# Reading the interface of a minibinder for a Brevundimonas head-tail joining protein

The starting design is an 82-residue minibinder that sets two strands and a helix against a putative head-tail joining protein from Brevundimonas. All structures and binding effects described here are computed estimates, untested by experiment.

Target sequence, possibly a single domain: MRLGRLDTFIEIVRNGEIGRDEFNTPIYGEAVVVEAMAERVQQSGREYLAADGVQASRRIVFRTHRQPDIRLTDHVRMDGALLNIREVRPVGRLHMELHTEGAAS

Starting binder sequence: GPSDAGRRLSAFGVRVGGRPAKFFVEMDEEDGTVEARLEADARPEDLPEVYRRLVAQMRQVYDEREFERALPLLDRHIAALQ

This is the structural model for those sequences.
């Protein structure tokens, strides 16, 4: 059986209150709000001139099953790297694309 | 892209105890046949959580008919790991 196109494990992570300590003080951190399999349908790098010289960015488009409540302030985590979400775009009725950018962070 | 003509390809995945579990499903929309494959390196004690979380993903992605077709295959593949 051939299903290799949806072969990349990703997590959608969201910052917020994740609990409270014994003094009822909020503890903040990242939580995984979605675990999903995705296809990397596009990956590109571009170089551009900035004030400090040449910089590079890495853009990755993930296609995955439709997920509710994905926010532009969430991040995609893939292999431990966090990627900024620049656009969430529906694809037909059943799928969506996550347009992400890998910051040099 | 979207599903191919007459066939739906789906993949579900979780990580429990640092170990991935991936369930791949292919449905033929014309005749309703379903093929599936489970790739999992889960510890036996983690299998109930793997199962519950994979089921939750399937419920979110599939309509009721698709879910009823796929769930027995997950049941069998999980049972085969024990």
């Amino acid at each position: 059986m051939r299903l290799g196109r949806l072969d990349t494990f990703i997590e959608i992570v969201r910052n917020g209150e994740i609990g409270r300590d014994e003094f009822n003080t909020p503890i903040y951190g990242e939580a995984v709000v979605v675990e999903a399999m995705a296809e990397r349908v596009q990956q590109s790098g571009r170089e551009y001139l900035a004030a400090d010289g040449v910089q590079a960015s890495r853009r990755i488009v993930f296609r995955t099953h439709r997920q509710p409540d994905i926010r532009l302030t969430d991040h995609v985590r893939m292999d431990g790297a966090l990627l900024n979400i620049r656009e969430v775009r529906p694809v037909g009725r059943l799928h969506m694309e996550l347009h992400t950018e890998g910051a040099a962070s | 892209g979207p599903s191919d003509a007459g066939r739906r390809l789906s993949a579900f995945g979780v990580r429990v105890g640092g170990r991935p579990a991936k369930f791949f499903v292919e449905m033929d929309e014309e005749d309703g046949t379903v093929e599936a494959r489970l790739e999992a390196d889960a510890r036996p004690e983690d299998l109930p959580e793997v199962y519950r979380r994979l089921v939750a993903q399937m419920r979110q992605v599939y309509d009721e008919r698709e879910f009823e077709r796929a769930l027995p295959l997950l049941d069998r593949h999980i049972a085969a790991l024990q």

On the binder's first strand, A11 and R15 make backbone hydrogen bonds to target H65 and E35. Along that strand, R8 rests on target L94, L9 on L3, A11 on L6 and M37, and R15 on F9, while R7 lies near target R2. From the second strand, K22 meets target M37, and F24 covers both L3 and M37. On the helix, R53 forms a salt bridge with target E35, Q57 hydrogen-bonds to that residue's backbone, Q60 hydrogen-bonds to target Q67, and V61 leans on target H65.

Candidate 1. E35D shortens the binder's own E35, a third-strand residue with no lasting target contact. Once it is made, the predicted interaction is about as strong as in the starting design, which remains the incumbent, or best design so far. D35 finds no partner either, which probably explains the indifference.

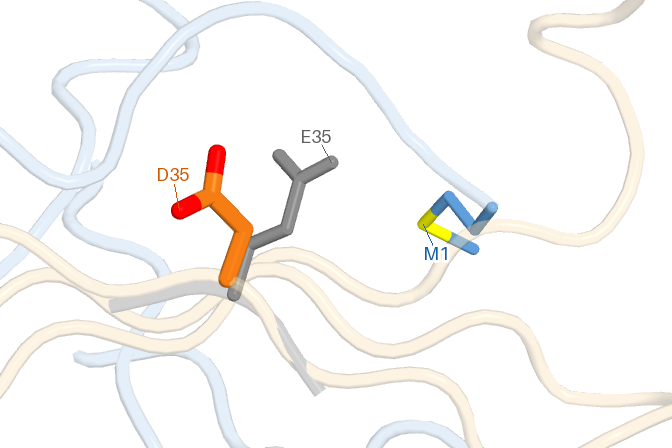
Binder mutation E35D is shown with target M1, with the old side chain in gray, the new one in orange and target residues in blue. In every panel, a dashed line is a polar contact in that particular model; some don't hold up in repeat predictions, and the text doesn't count them.

Candidate 2. S10Y puts an aromatic ring on the first strand, where serine grazes target L3, L6 and H65. Applied to this binder, it is predicted to be detrimental. The variant cannot be placed reliably on the target. Tyrosine may be too bulky to let the strand lie close.

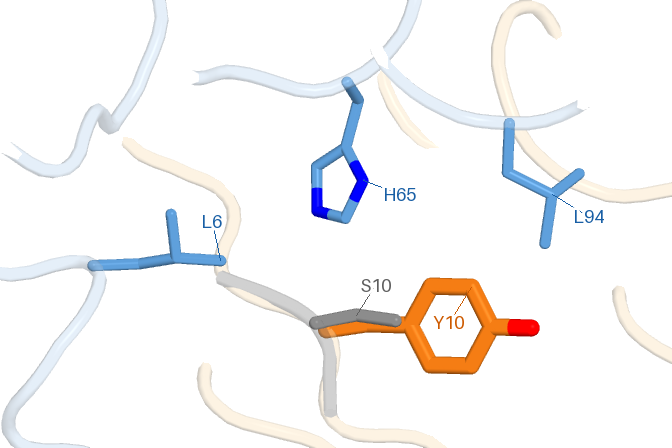
Binder mutation S10Y is shown with target L6, H65 and L94.

Candidate 3. Q60L replaces the helix glutamine that hydrogen-bonds to target Q67. Versus the incumbent, it is expected to bind about equally well. Leucine lies against target P68 instead, so a nonpolar contact plausibly offsets the lost bond. The incumbent keeps Q60.

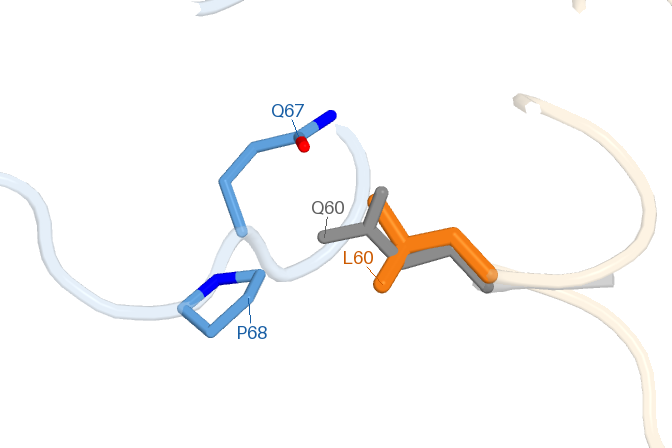
Binder mutation Q60L is shown with target Q67 and P68.

Candidate 4. R53F substitutes phenylalanine for the helix arginine that pairs with target E35. Once it is made, the modelled interaction is severely undermined, and no dependable binding arrangement emerges. The likely reason is that an uncharged ring cannot stand in for arginine opposite a carboxylate.

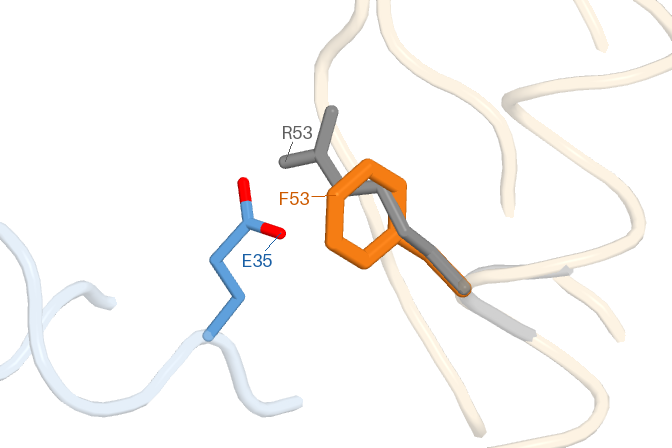
The R53F variant is laid onto the earlier design's pose, with target E35 drawn.

Candidate 5. K22H changes the second-strand lysine that lies across target M37. It is predicted to be highly detrimental, and the binder's position becomes uncertain. Lysine offers a flexible hydrocarbon stem and a charged tip, and the shorter, mostly neutral histidine may reproduce neither.

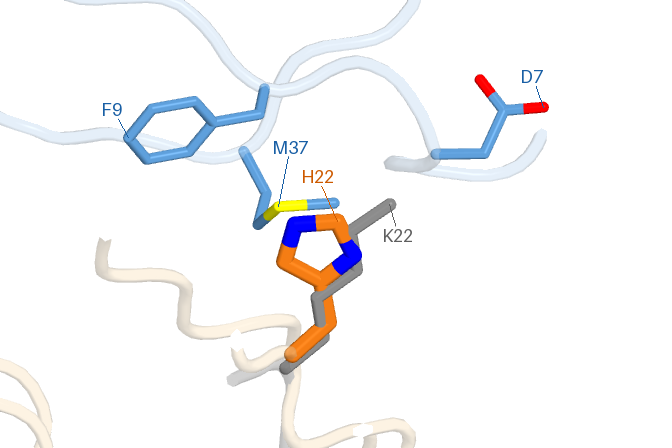
Binder mutation K22H is shown with target D7, F9 and M37.

Candidate 6. E35Y places tyrosine at binder position 35, where glutamate has no regular target partner. Versus the incumbent, it binds about equally well in the prediction and is not kept. Tyrosine also stays unengaged, suggesting that this position lies outside the working interface.

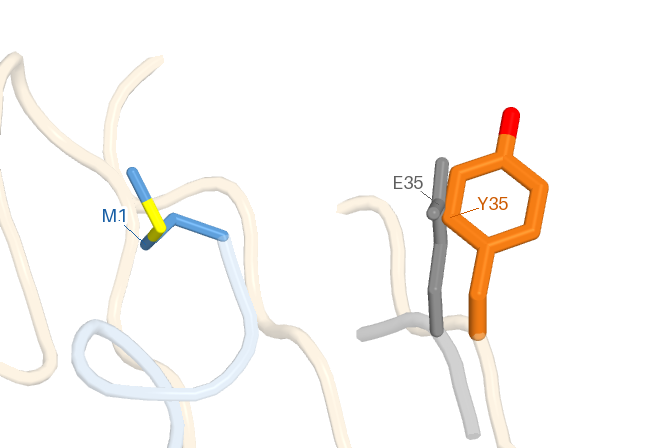
Binder mutation E35Y is shown with target M1.

Candidate 7. R7K exchanges one positive residue for another on the first strand, close to the positive target R2. Once it is made, the predicted interaction is strengthened, and this design becomes the incumbent. K7 brushes target M1, and the close approach to R2 is gone. Since the charge is unchanged, the gain may come from moving it to where it meets less repulsion.

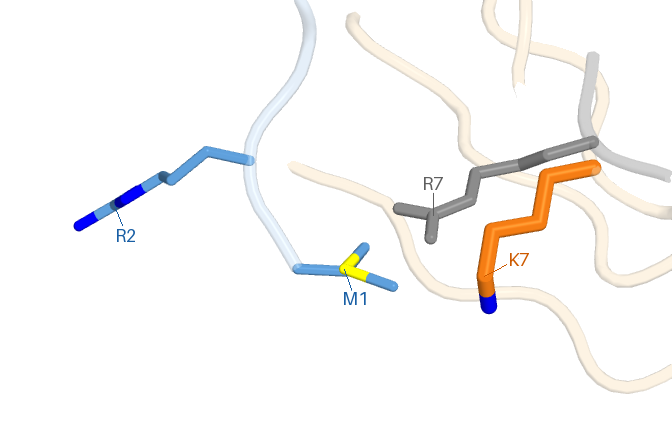
Binder mutation R7K is shown with target M1 and R2.

Candidate 8. V61S puts serine in place of the helix valine resting on target H65. Applied to this binder, it is predicted to be very damaging. No convincing complex results, perhaps because a small polar side chain cannot cover the histidine ring as valine's methyl groups do.

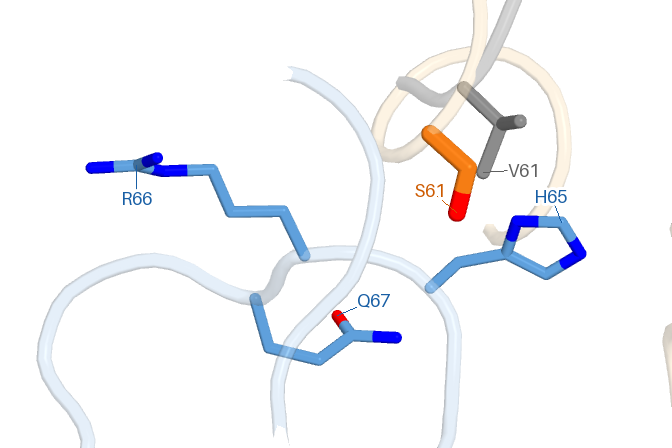
Binder mutation V61S is shown with target H65, R66 and Q67.

Candidate 9. R53V swaps the arginine that bridges to target E35 for a short, branched residue. Versus the incumbent, it is expected to bind worse. V53 holds no consistent target contact, and the binder sits differently, which suggests that the salt bridge helps set its orientation.

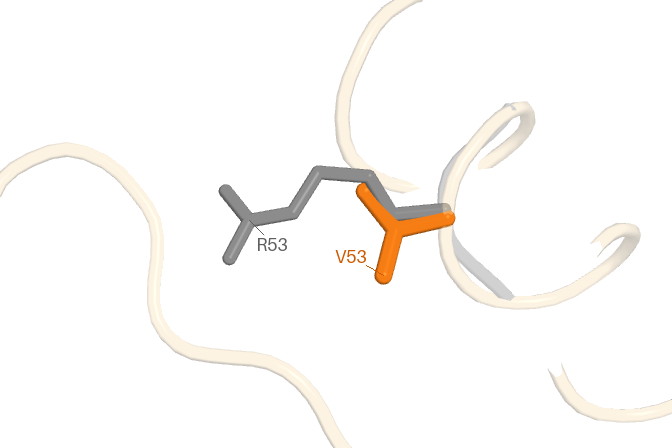
For R53V, the old binder is laid onto the new pose, with no target residue close enough to draw.

Candidate 10. S10I replaces the first-strand serine, which in this incumbent lightly touches target L3 and H65. Once it is made, the computed interaction is greatly undermined, leaving no trustworthy placement. Taken with S10Y, this points to limited room: a residue with faint contacts can still matter by being small.

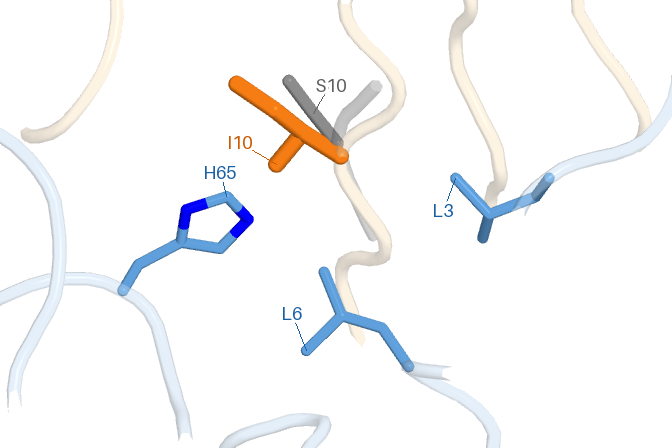
The S10I variant is laid onto the earlier design's pose, with target L3, L6 and H65 drawn.

Candidate 11. E26D shortens a second-strand glutamate that just reaches target M1. It is predicted to be neutral for binding and is not carried forward. Aspartate loses that marginal contact, which apparently contributes little.

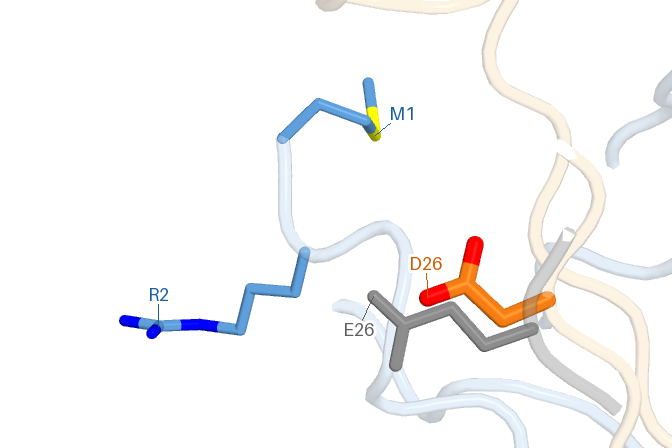
Binder mutation E26D is shown with target M1 and R2.

Candidate 12. L9P introduces proline into the first strand, where leucine sits against target L3. Versus the incumbent, it is predicted to bind better, and it is kept alongside R7K. P9 only skims target L6, so the contacts do not explain the gain. Proline often disrupts strands, but here its restricted backbone might favor a shape that suits the target.

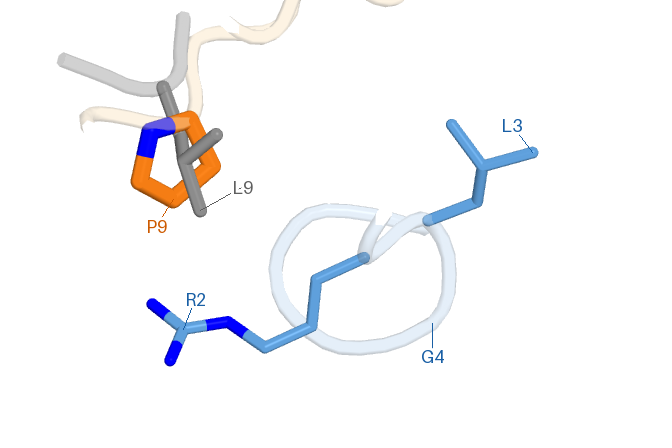
Binder mutation L9P is shown with target R2, L3 and G4.

Candidate 13. R53N puts a polar amide in place of the arginine paired with target E35. Once it is made, the predicted interaction is sharply weakened, and the binder has no well-defined seat. Aromatic, aliphatic and polar replacements all fare worse, so the position probably needs positive charge, long reach or both.

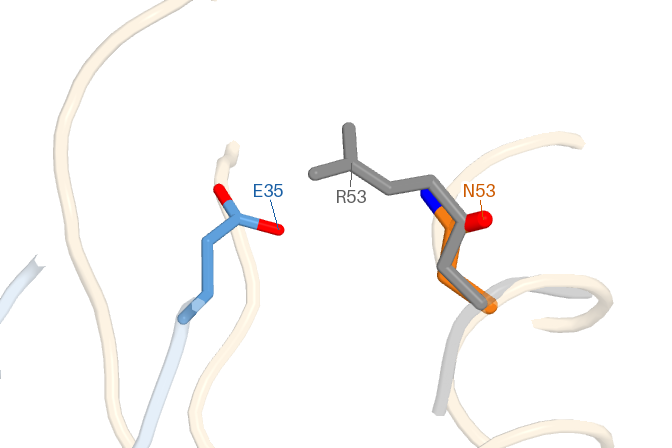
The R53N variant is laid onto the earlier design's pose, with target E35 drawn.

Candidate 14. V14E changes a first-strand valine in light contact with target F9 and E35. Applied to this binder, it is predicted to be strongly detrimental. The variant's placement is unreliable, but a plausible cause is repulsion between the new carboxylate and target E35.

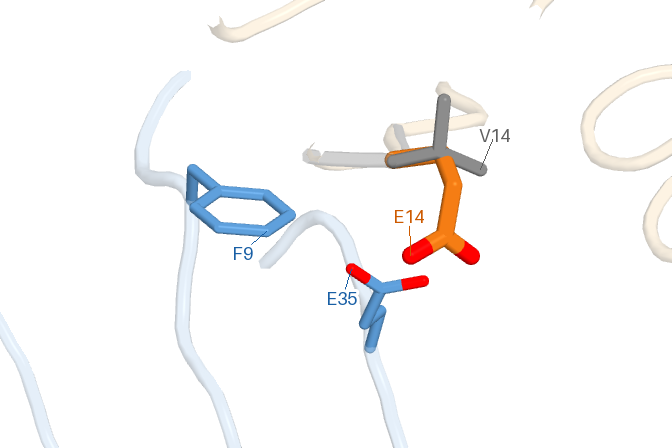
The V14E variant is laid onto the earlier design's pose, with target F9 and E35 drawn.

Candidate 15. P20L replaces a second-strand proline that has no persistent target contact. Versus the incumbent, it is expected to bind better, and it joins R7K and L9P. Leucine reaches target F9, which binder R15 also touches. Burying more of that aromatic ring is the likely benefit, though removing proline may also relax the strand.

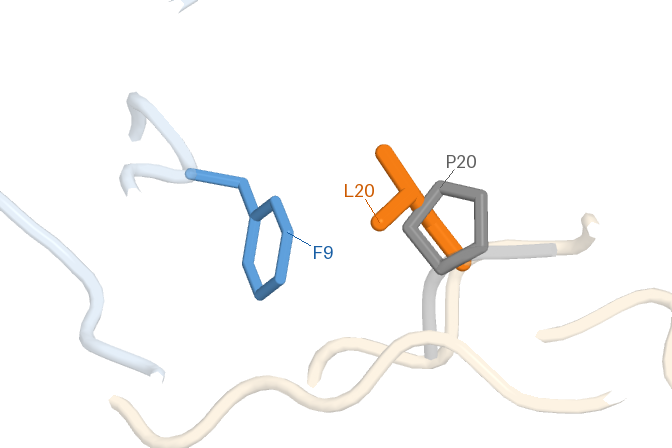
Binder mutation P20L is shown with target F9.

Candidate 16. Y62F removes the hydroxyl from a binder loop residue with no stable target contact. Once it is made, the modelled interaction is essentially preserved, and the incumbent stands. F62 is equally uninvolved, so the hydroxyl seems unimportant to the interface.

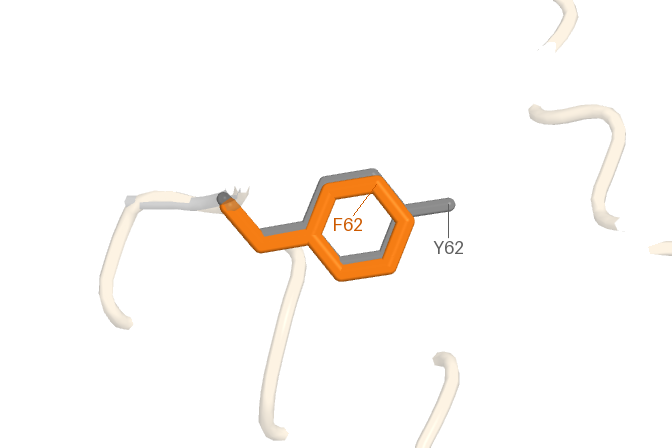
Binder mutation Y62F is shown, with no target residue close enough to draw.

Candidate 17. F24M puts a flexible chain in place of the second-strand ring spanning target L3 and M37. It is predicted to be highly detrimental to binding. M24 keeps the contact with L3 but loses M37. Binder E26 now meets target L3, while binder R37, on the third strand, lets go of it. Hydrophobicity alone seems insufficient, and the broad ring may be needed to cover the patch.

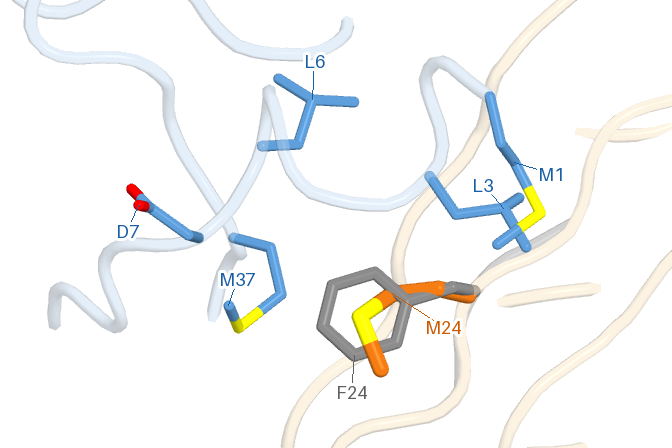
Binder mutation F24M is shown with target M1, L3, L6, D7 and M37.

Candidate 18. P44R replaces a helix proline that makes no sustained target contact. Versus the incumbent, it is predicted to bind about equally well and is not kept. R44 gains no partner, and binder F24 and R37 both lose contact with target L3. That this costs little hints that target M37 is the more important partner of F24.

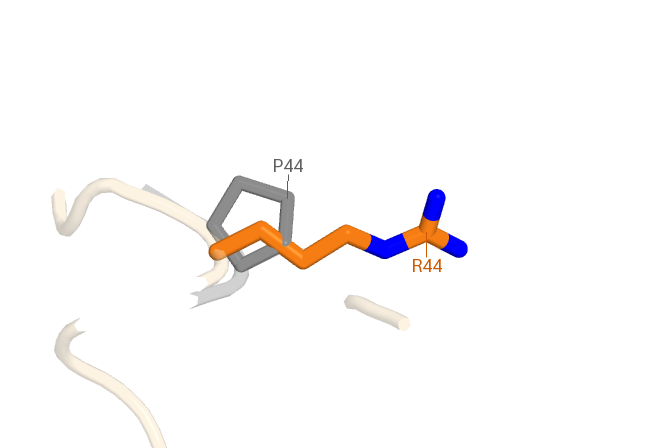
Binder mutation P44R is shown, with no target residue close enough to draw.

The best design overall is R7K+L9P+P20L. It is predicted to bind far better than the start, and its interface is modelled with confidence.

Final binder sequence: GPSDAGKRPSAFGVRVGGRLAKFFVEMDEEDGTVEARLEADARPEDLPEVYRRLVAQMRQVYDEREFERALPLLDRHIAALQ

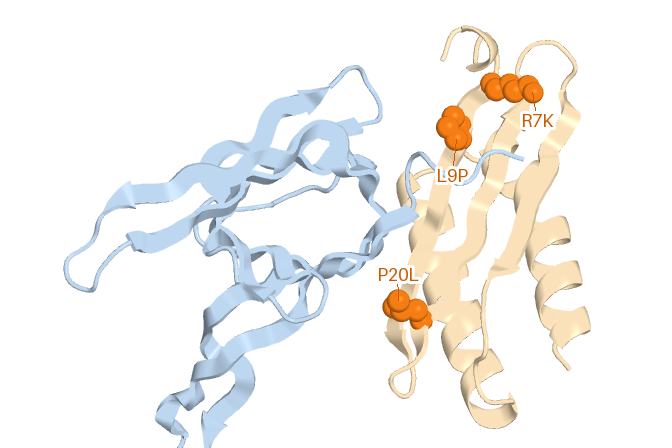
The final complex is shown with the target in pale blue, the binder in pale orange and the side chains that differ from the start as orange spheres.

Most of the starting contacts persist. Besides the contact of binder L20 with target F9, the final model adds a salt bridge from binder D4 to target R2, a hydrogen bond from binder K22 to the backbone of target D7, and packing of binder R37 against target L3. None of those three can be credited to a particular mutation.

For this target, the predictions favor a strand held by backbone hydrogen bonds from A11 and R15 to target H65 and E35, supported by well-fitted nonpolar surfaces. On the binder, that means an aromatic ring at 24 and a long lysine at 22 over target M37, leucine at 20 against target F9, and valine at 61 against target H65. They also favor arginine at 53 opposite target E35, a small residue at 10, lysine over arginine at 7 and, for less clear reasons, proline at 9. Binder positions 26, 35, 44, 60 and 62 tolerate the mutations tried. The changes to avoid are bulk at 10, negative charge at 14, histidine at 22, loss of the ring at 24, a neutral residue at 53 and a small polar one at 61.